# Side-chain replacements in a minibinder against a RepL domain protein

The binder covered a helical surface and neighbouring strands of a plasmid replication protein RepL domain-containing protein from Caldicellulosiruptor. This surface mixed nonpolar side chains with charged ones, many of them lysines.

Target sequence: MKKIGYKKMVDPETGEVQTFILIGHDFEDTDFVKLPFISIKLIMEDKDLAKSAMRILSYIVQHKISFNNYTFALSYEYDIKGNIDMSKKQYHLAIKKLIEKDLLIKIGRGRFMLNPRRIRYGRADQLRKFESEYDKIKKTEKGKGDKEC

Starting binder, 71 residues: MSAEELRKKIKIALDKIEEAMEKGDNKKAIKELKKLLDLLEELLKSDEIDKQFLKFLINGVKNMIDEIENQ

In silico complex, binder last:
Amino acid sequence: MKKIGYKKMVDPETGEVQTFILIGHDFEDTDFVKLPFISIKLIMEDKDLAKSAMRILSYIVQHKISFNNYTFALSYEYDIKGNIDMSKKQYHLAIKKLIEKDLLIKIGRGRFMLNPRRIRYGRADQLRKFESEYDKIKKTEKGKGDKEC
Amino acid sequence: MSAEELRKKIKIALDKIEEAMEKGDNKKAIKELKKLLDLLEELLKSDEIDKQFLKFLINGVKNMIDEIENQ
């Protein structure tokens, strides 16, 4: 009954109602992630994002984030090699695409933060804190100028 | 239908679902969700998008339809 209100029961910080699909956090259907329609549209815009990058994004959602943490280490050697059938070149292109589409942001060598506005896992109050953290990082990156390769 | 055409139609269906839900038009929302489901199933055959992601998405759409129908 109340699941139809998924988008309407999301407490938008901005006062906007967002439409979501609930997807499993893992294979057991015991835990769910909210995937906003805007994120699905972004994925559908770019075939490169829809294939290689989504494999990495799915891995991140399943293995790297938690209710209390949206930052993580990620590397080809420790996370992708042997787990996901893709080359190191494909991995780096996929990461670049995820960053380009603002699904991910680099916060240090081999460290990243997932955009909490695009993939929502956890309580609304905690997600608002992650959103603020993400925004601060994004402003700092843009403040350094556009010359950063 | 090409995968590019499927992806474009999926985006249109998502917009129509959002519009229907905003208006409280459950019949239209279900209709558009079923169209989305058909498009996703066809996209799954193309092998141009991650199959595991599509399967999660398809399952989510099915659950959404069930919720609307069983309210």
């Amino acid at each position: 009954m109340k699941k139809i209100g998924y988008k309407k029961m999301v407490d938008p910080e901005t006062g906007e109602v967002q439409t979501f699909i609930l997807i499993g956090h893992d294979f057991e259907d015991t835990d769910f992630v909210k995937l906003p329609f805007i994120s699905i549209k972004l994925i559908m815009e770019d075939k490169d994002l829809a294939k290689s990058a989504m494999r990495i994004l799915s891995y991140i959602v399943q293995h790297k984030i938690s209710f209390n943490n949206y930052t993580f280490a990620l590397s080809y050697e420790y996370d992708i090699k042997g787990n996901i059938d893709m080359s190191k070149k494909q991995y780096h292109l996929a990461i670049k695409k995820l960053i380009e589409k603002d699904l991910l942001i680099k916060i240090g060598r081999g460290r990243f933060m997932l955009n909490p506005r695009r993939i929502r896992y956890g309580r609304a109050d905690q997600l608002r804190k992650f959103e603020s953290e993400y925004d601060k990082i994004k402003k700092t990156e843009k403040g350094k100028g556009d010359k950063e390769c | 239908m090409s995968a590019e055409e499927l992806r474009k139609k999926i985006k249109i269906a998502l917009d129509k679902i959002e519009e229907a839900m905003e208006k409280g038009d459950n019949k239209k929302a279900i209709k558009e969700l079923k169209k989305l489901l058909d498009l996703l199933e066809e996209l799954l055959k193309s092998d141009e998008i991650d199959k595991q992601f599509l399967k999660f998405l398809i399952n989510g759409v099915k659950n959404m339809i069930d919720e609307i129908e069983n309210q």

All structures and binding outcomes here came from computation, and none was measured. Each variant was compared with the parent, meaning the best design up to that point. Replacements always refer to the binder.

## L57M

L57, in the binder's third helix, lay against target I21 and I40. With L57M, the complex was predicted to stay about as stable as before, and the parent was retained. Methionine kept both contacts and reached target L35, suggesting that either nonpolar side chain suited this patch.

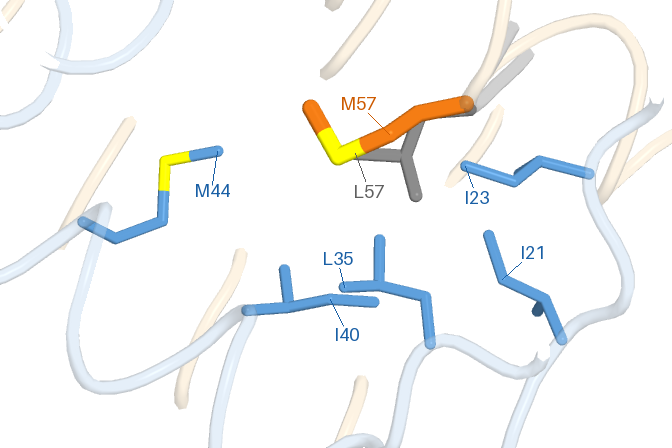
L57M near target I21, L35 and I40, with the old side chain gray, the new one orange and target residues blue. Only one of the repeated predictions is pictured each time, with dashes for its possible hydrogen bonds; some don't hold up in repeat predictions, and the text doesn't count them.

## K11I

K11, in the first helix, touched target K41 and M44 and formed a salt bridge with target E45. Against the parent, K11I was predicted to bind better, and it was carried forward. Isoleucine touched the same residues without the salt bridge. A nonpolar group probably suited M44 and the hydrocarbon stems of K41 and E45, while removing a positive charge beside K41.

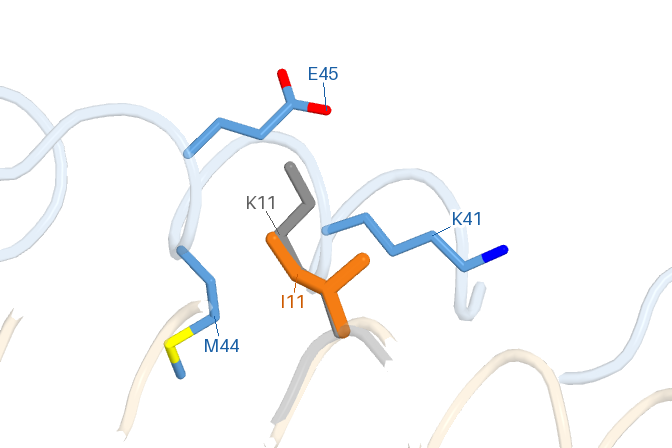
K11I beside target K41, M44 and E45.

## E18D

E18, in the first helix, contacted target T19 and F37 and paired with the charge of target K41. In the model, E18D likely left complex formation unaffected, and it was set aside. The shorter aspartate still met F37 and traded the salt bridge for a hydrogen bond to T19, perhaps an even exchange.

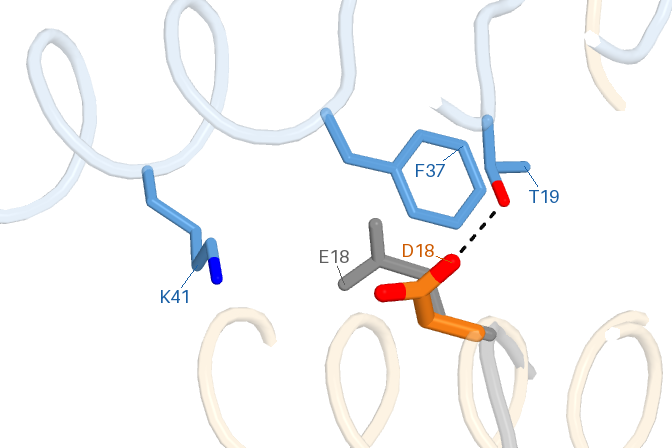
E18D with target T19, F37 and K41.

## M21I

M21, late in the first helix, rested on target T19. Predicted binding held level with M21I, so the parent stood. Isoleucine met target Y6 and K8 instead, and binder M64 and I68 also reached Y6. Binder D50 lost its backbone hydrogen bond to target A50 and binder L57 left target I21, which may have offset the gains.

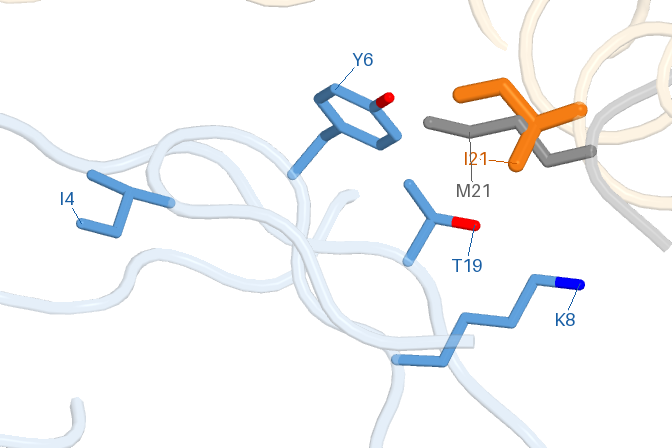
M21I among target I4, Y6, K8 and T19.

## L43F and L57M

L43, in the second helix, touched target M44, while L57 met target I21 and I40. The double variant was computed to be equivalent to the parent and was not kept. F43 stayed on M44, and M57 again added target L35. Binder I49 shifted from target M44 to M54, so the nonpolar contacts seemed to rearrange without net benefit.

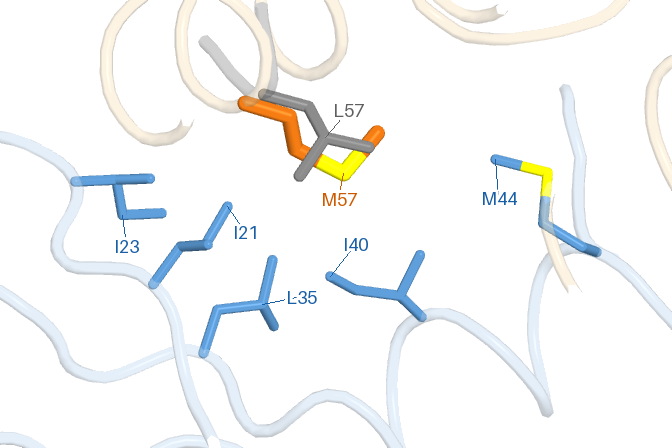
L57M, one of the paired replacements, near target I21, L35 and I40.

## G24L and G60W

G24, in a loop, had no lasting contact with the target, and G60, in the third helix, only grazed target I21 and L22. Together, the replacements were predicted to disfavor complex formation strongly, and both were dropped.

L24 remained out of steady contact. W60 pressed against target I4, G5, I21 and F37 and hydrogen-bonded to the G5 backbone. The binder settled in a different position, separating binder L43 from target M44 and binder L57 from target I21. The bulky ring may have displaced it, although neither replacement was tested alone.

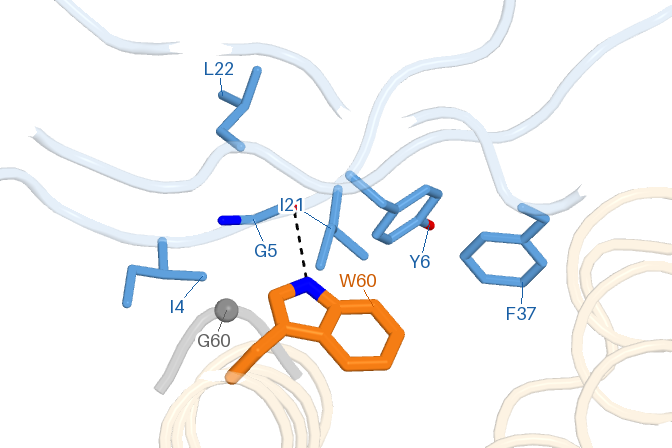
G60W with target I4, G5, Y6, I21, L22 and F37.

## I11V

The parent's I11 touched target K41, M44 and E45. After I11V, the modelled complex was about as stable, and isoleucine stayed. Valine reached only K41, which suggested that a branched, uncharged side chain mattered more here than the full set of contacts.

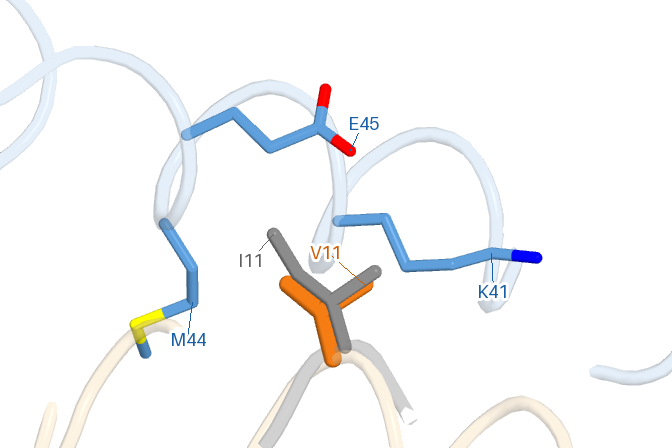
I11V beside target K41, M44 and E45.

## L14F

L14, in the first helix, sat among target F37, I40 and K41. Compared with the parent, L14F gave worse predicted binding and was discarded. Phenylalanine had the same neighbours, so the contacts did not explain the loss. Its rigid ring may have fitted the space less well.

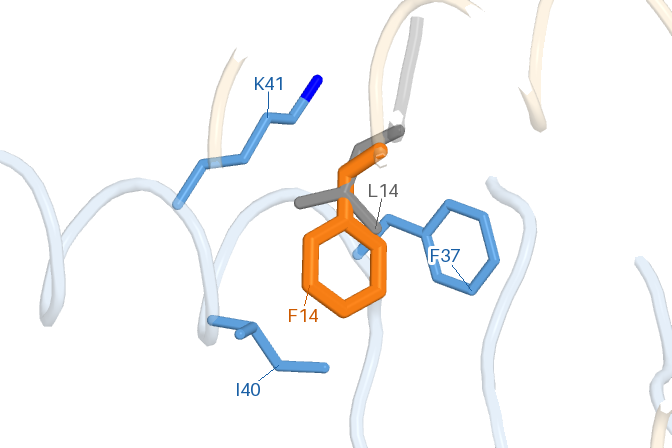
L14F among target F37, I40 and K41.

## I49F and N63R

I49, in the loop before the third helix, touched target M44 and A50. N63, within that helix, had no persistent target partner. The pair was predicted to favor complex formation, and this variant became the parent.

F49 spread across target I43, M44, A50 and M54. R63 formed a salt bridge with target D29, hydrogen-bonded to the target's L22 backbone and lay against its F32. Binder D50 also gained target M54, and binder I68 gained target Y6. Fuller nonpolar coverage and a new polar anchor were both plausible causes, but their shares could not be separated.

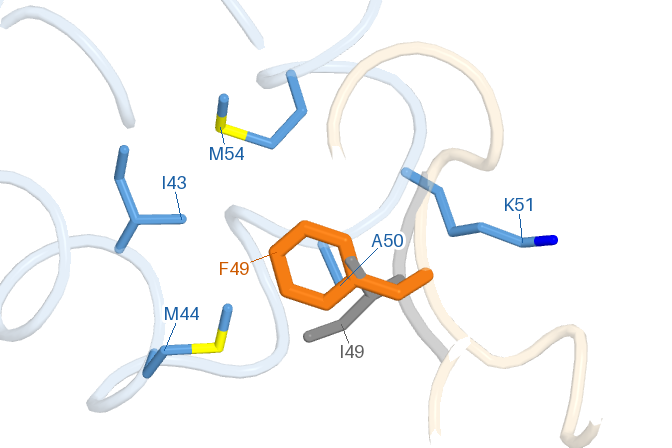
I49F with target I43, M44, A50, K51 and M54.

## M64H and E67Y

In the third helix, M64 contacted target K7 and F37. E67 lay against target Y6, hydrogen-bonded to it and formed a salt bridge with K7. With both replaced, predicted stability was little changed, and the parent remained. H64 met target Y6 and I21, Y67 only brushed target G5, and binder D47 lost its salt bridge to target K51. The contacts did not explain why these losses were tolerated.

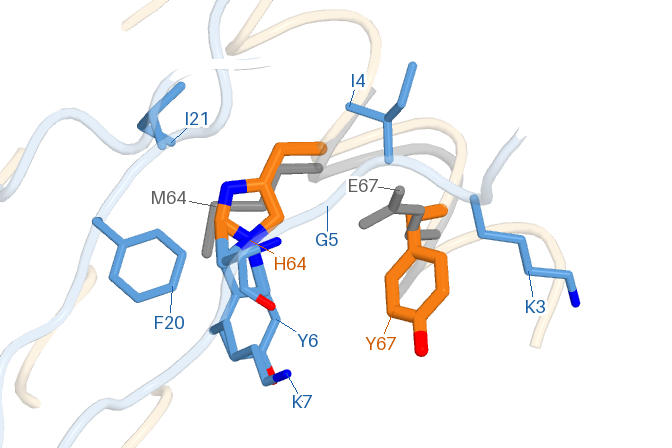
M64H and E67Y near target residues including G5, Y6, K7 and I21.

## E48Q

The loop residue E48 made only glancing contact with target A50 and K51. E48Q matched the parent in predicted binding and was not adopted. Glutamine was equally peripheral, so the charge here probably contributed little.

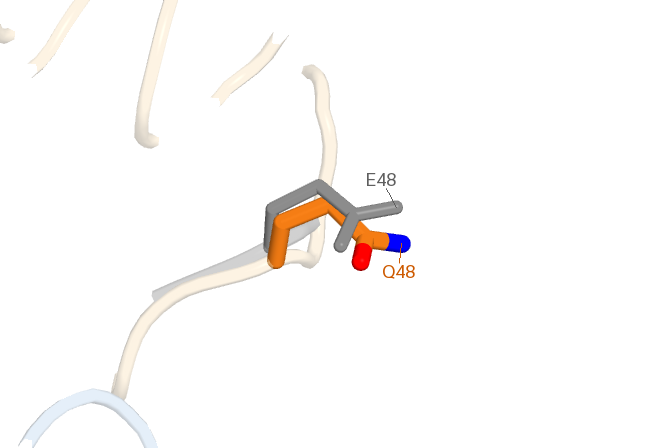
E48Q, with no target residue close enough to be drawn.

## Q52E and L57M

In the parent's third helix, Q52 skimmed target F27 and L57 touched target I40. The two replacements likely left complex formation unaffected, according to the model, and neither was carried forward. E52 formed a salt bridge with target R55 and a hydrogen bond with target Q62. M57 met target I21, L35, I40 and M44, while binder F53 and F56 also gained neighbours. The cost of shielding a charge from water may have offset the added contacts.

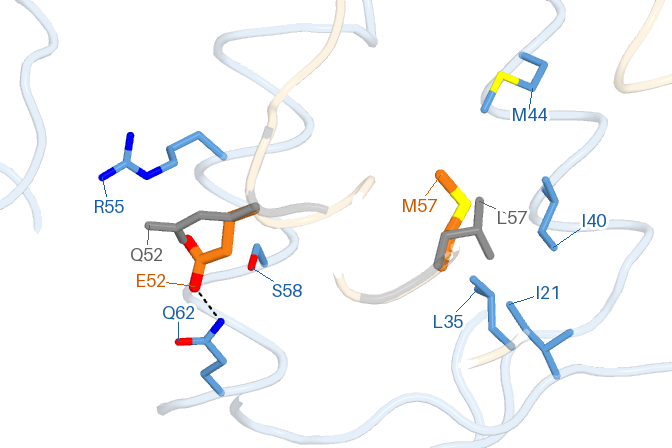
Q52E and L57M with target I21, L35, I40, M44, R55, S58 and Q62.

## R7K

R7, in the first helix, lay along target M44 and K47 and hydrogen-bonded to the M44 backbone. Owing to R7K, the complex was predicted to weaken, so arginine stayed. Lysine kept only the nonpolar contact with M44, and binder D50 lost its backbone bond to target A50. With the charge unchanged, arginine's reach and hydrogen-bonding guanidinium group were the likely difference.

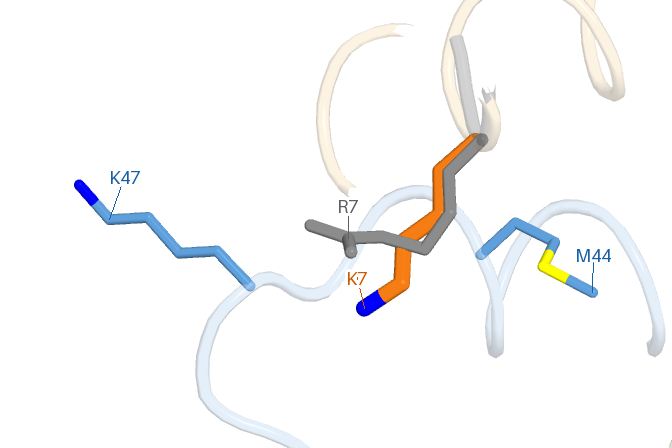
R7K beside target M44 and K47.

## D15Y

D15, in the first helix, formed a salt bridge with target K41. Set against the parent, D15Y was computed to bind about equally and was left out. Tyrosine leaned on K41 instead, so contact with the lysine's stem may have compensated for the lost charge pair.

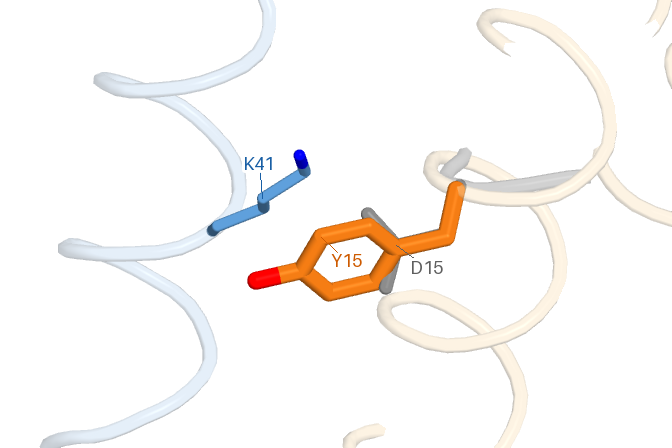
D15Y beside target K41.

## I11R

I11 still rested on target K41, M44 and E45. I11R was predicted to disfavor complex formation, and the parent was retained. Arginine hardly reached K41 and E45 and left M44. Binder F49 lost target I43, binder F53 lost target L35, and the backbone bond between binder D50 and target A50 disappeared. As with the original lysine, a long, positive side chain seemed less suitable here than a compact nonpolar one.

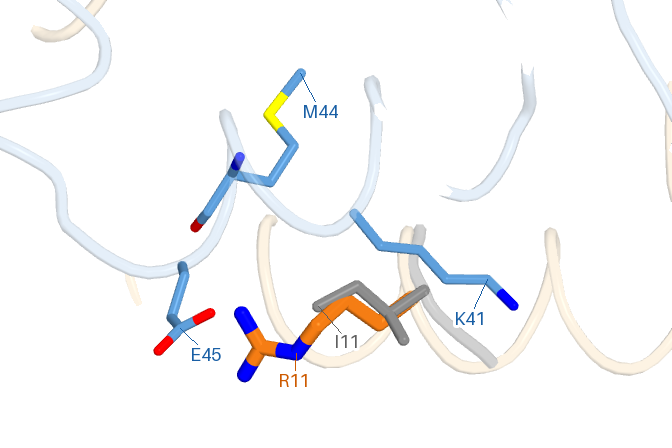
I11R beside target K41, M44 and E45.

## E22D

E22, late in the first helix, had only slight contact with target K8. With E22D, the complex was expected to be about as stable, and the parent stood. Aspartate formed a salt bridge with K8, but binder D47 lost its bridge to target K51 and binder I68 left target Y6, possibly cancelling the gain.

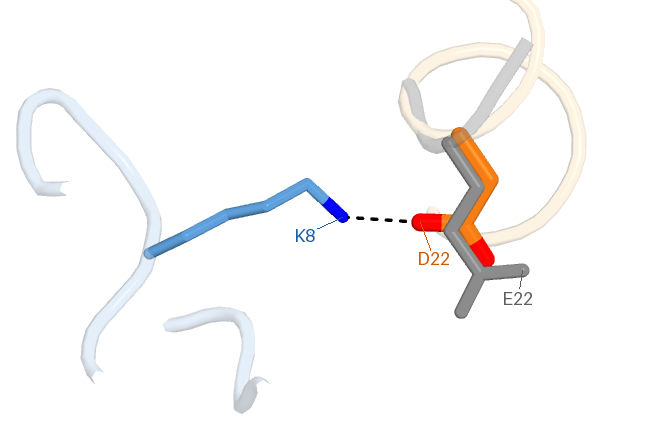
E22D beside target K8.

## The final design and what the target favored

The best design carried K11I, I49F and N63R. It was predicted to bind better than the start, with a confidently modelled interface.

Final sequence: MSAEELRKKIIIALDKIEEAMEKGDNKKAIKELKKLLDLLEELLKSDEFDKQFLKFLINGVKRMIDEIENQ

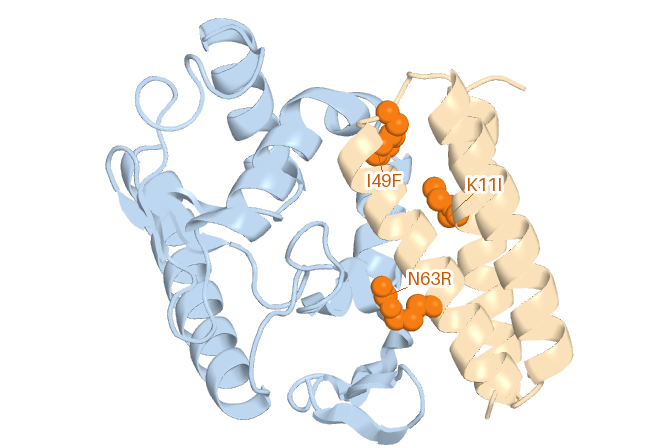
The whole final complex, with the target pale blue, the binder pale orange and side chains that differ from the start as orange spheres.

The predictions favored nonpolar coverage of target F37, I40, I43, M44 and M54, supplied by binder I10, I11, L14, I17, F49, F53 and L57. Position 11 did best with isoleucine or valine, position 14 preferred leucine to phenylalanine, and position 57 accepted leucine or methionine. Arginine was favored over lysine at 7, where it bonded to the target's M44 backbone. Phenylalanine at 49 and arginine at 63, which reached target D29, were favored as a pair.

Salt bridges at binder positions 15, 18 and 67 were replaceable, and new ones at 22 and 52 came with no predicted gain. The predictions argued against lysine at 7, a positive side chain at 11, phenylalanine at 14 and, most strongly, tryptophan at 60 combined with leucine at 24.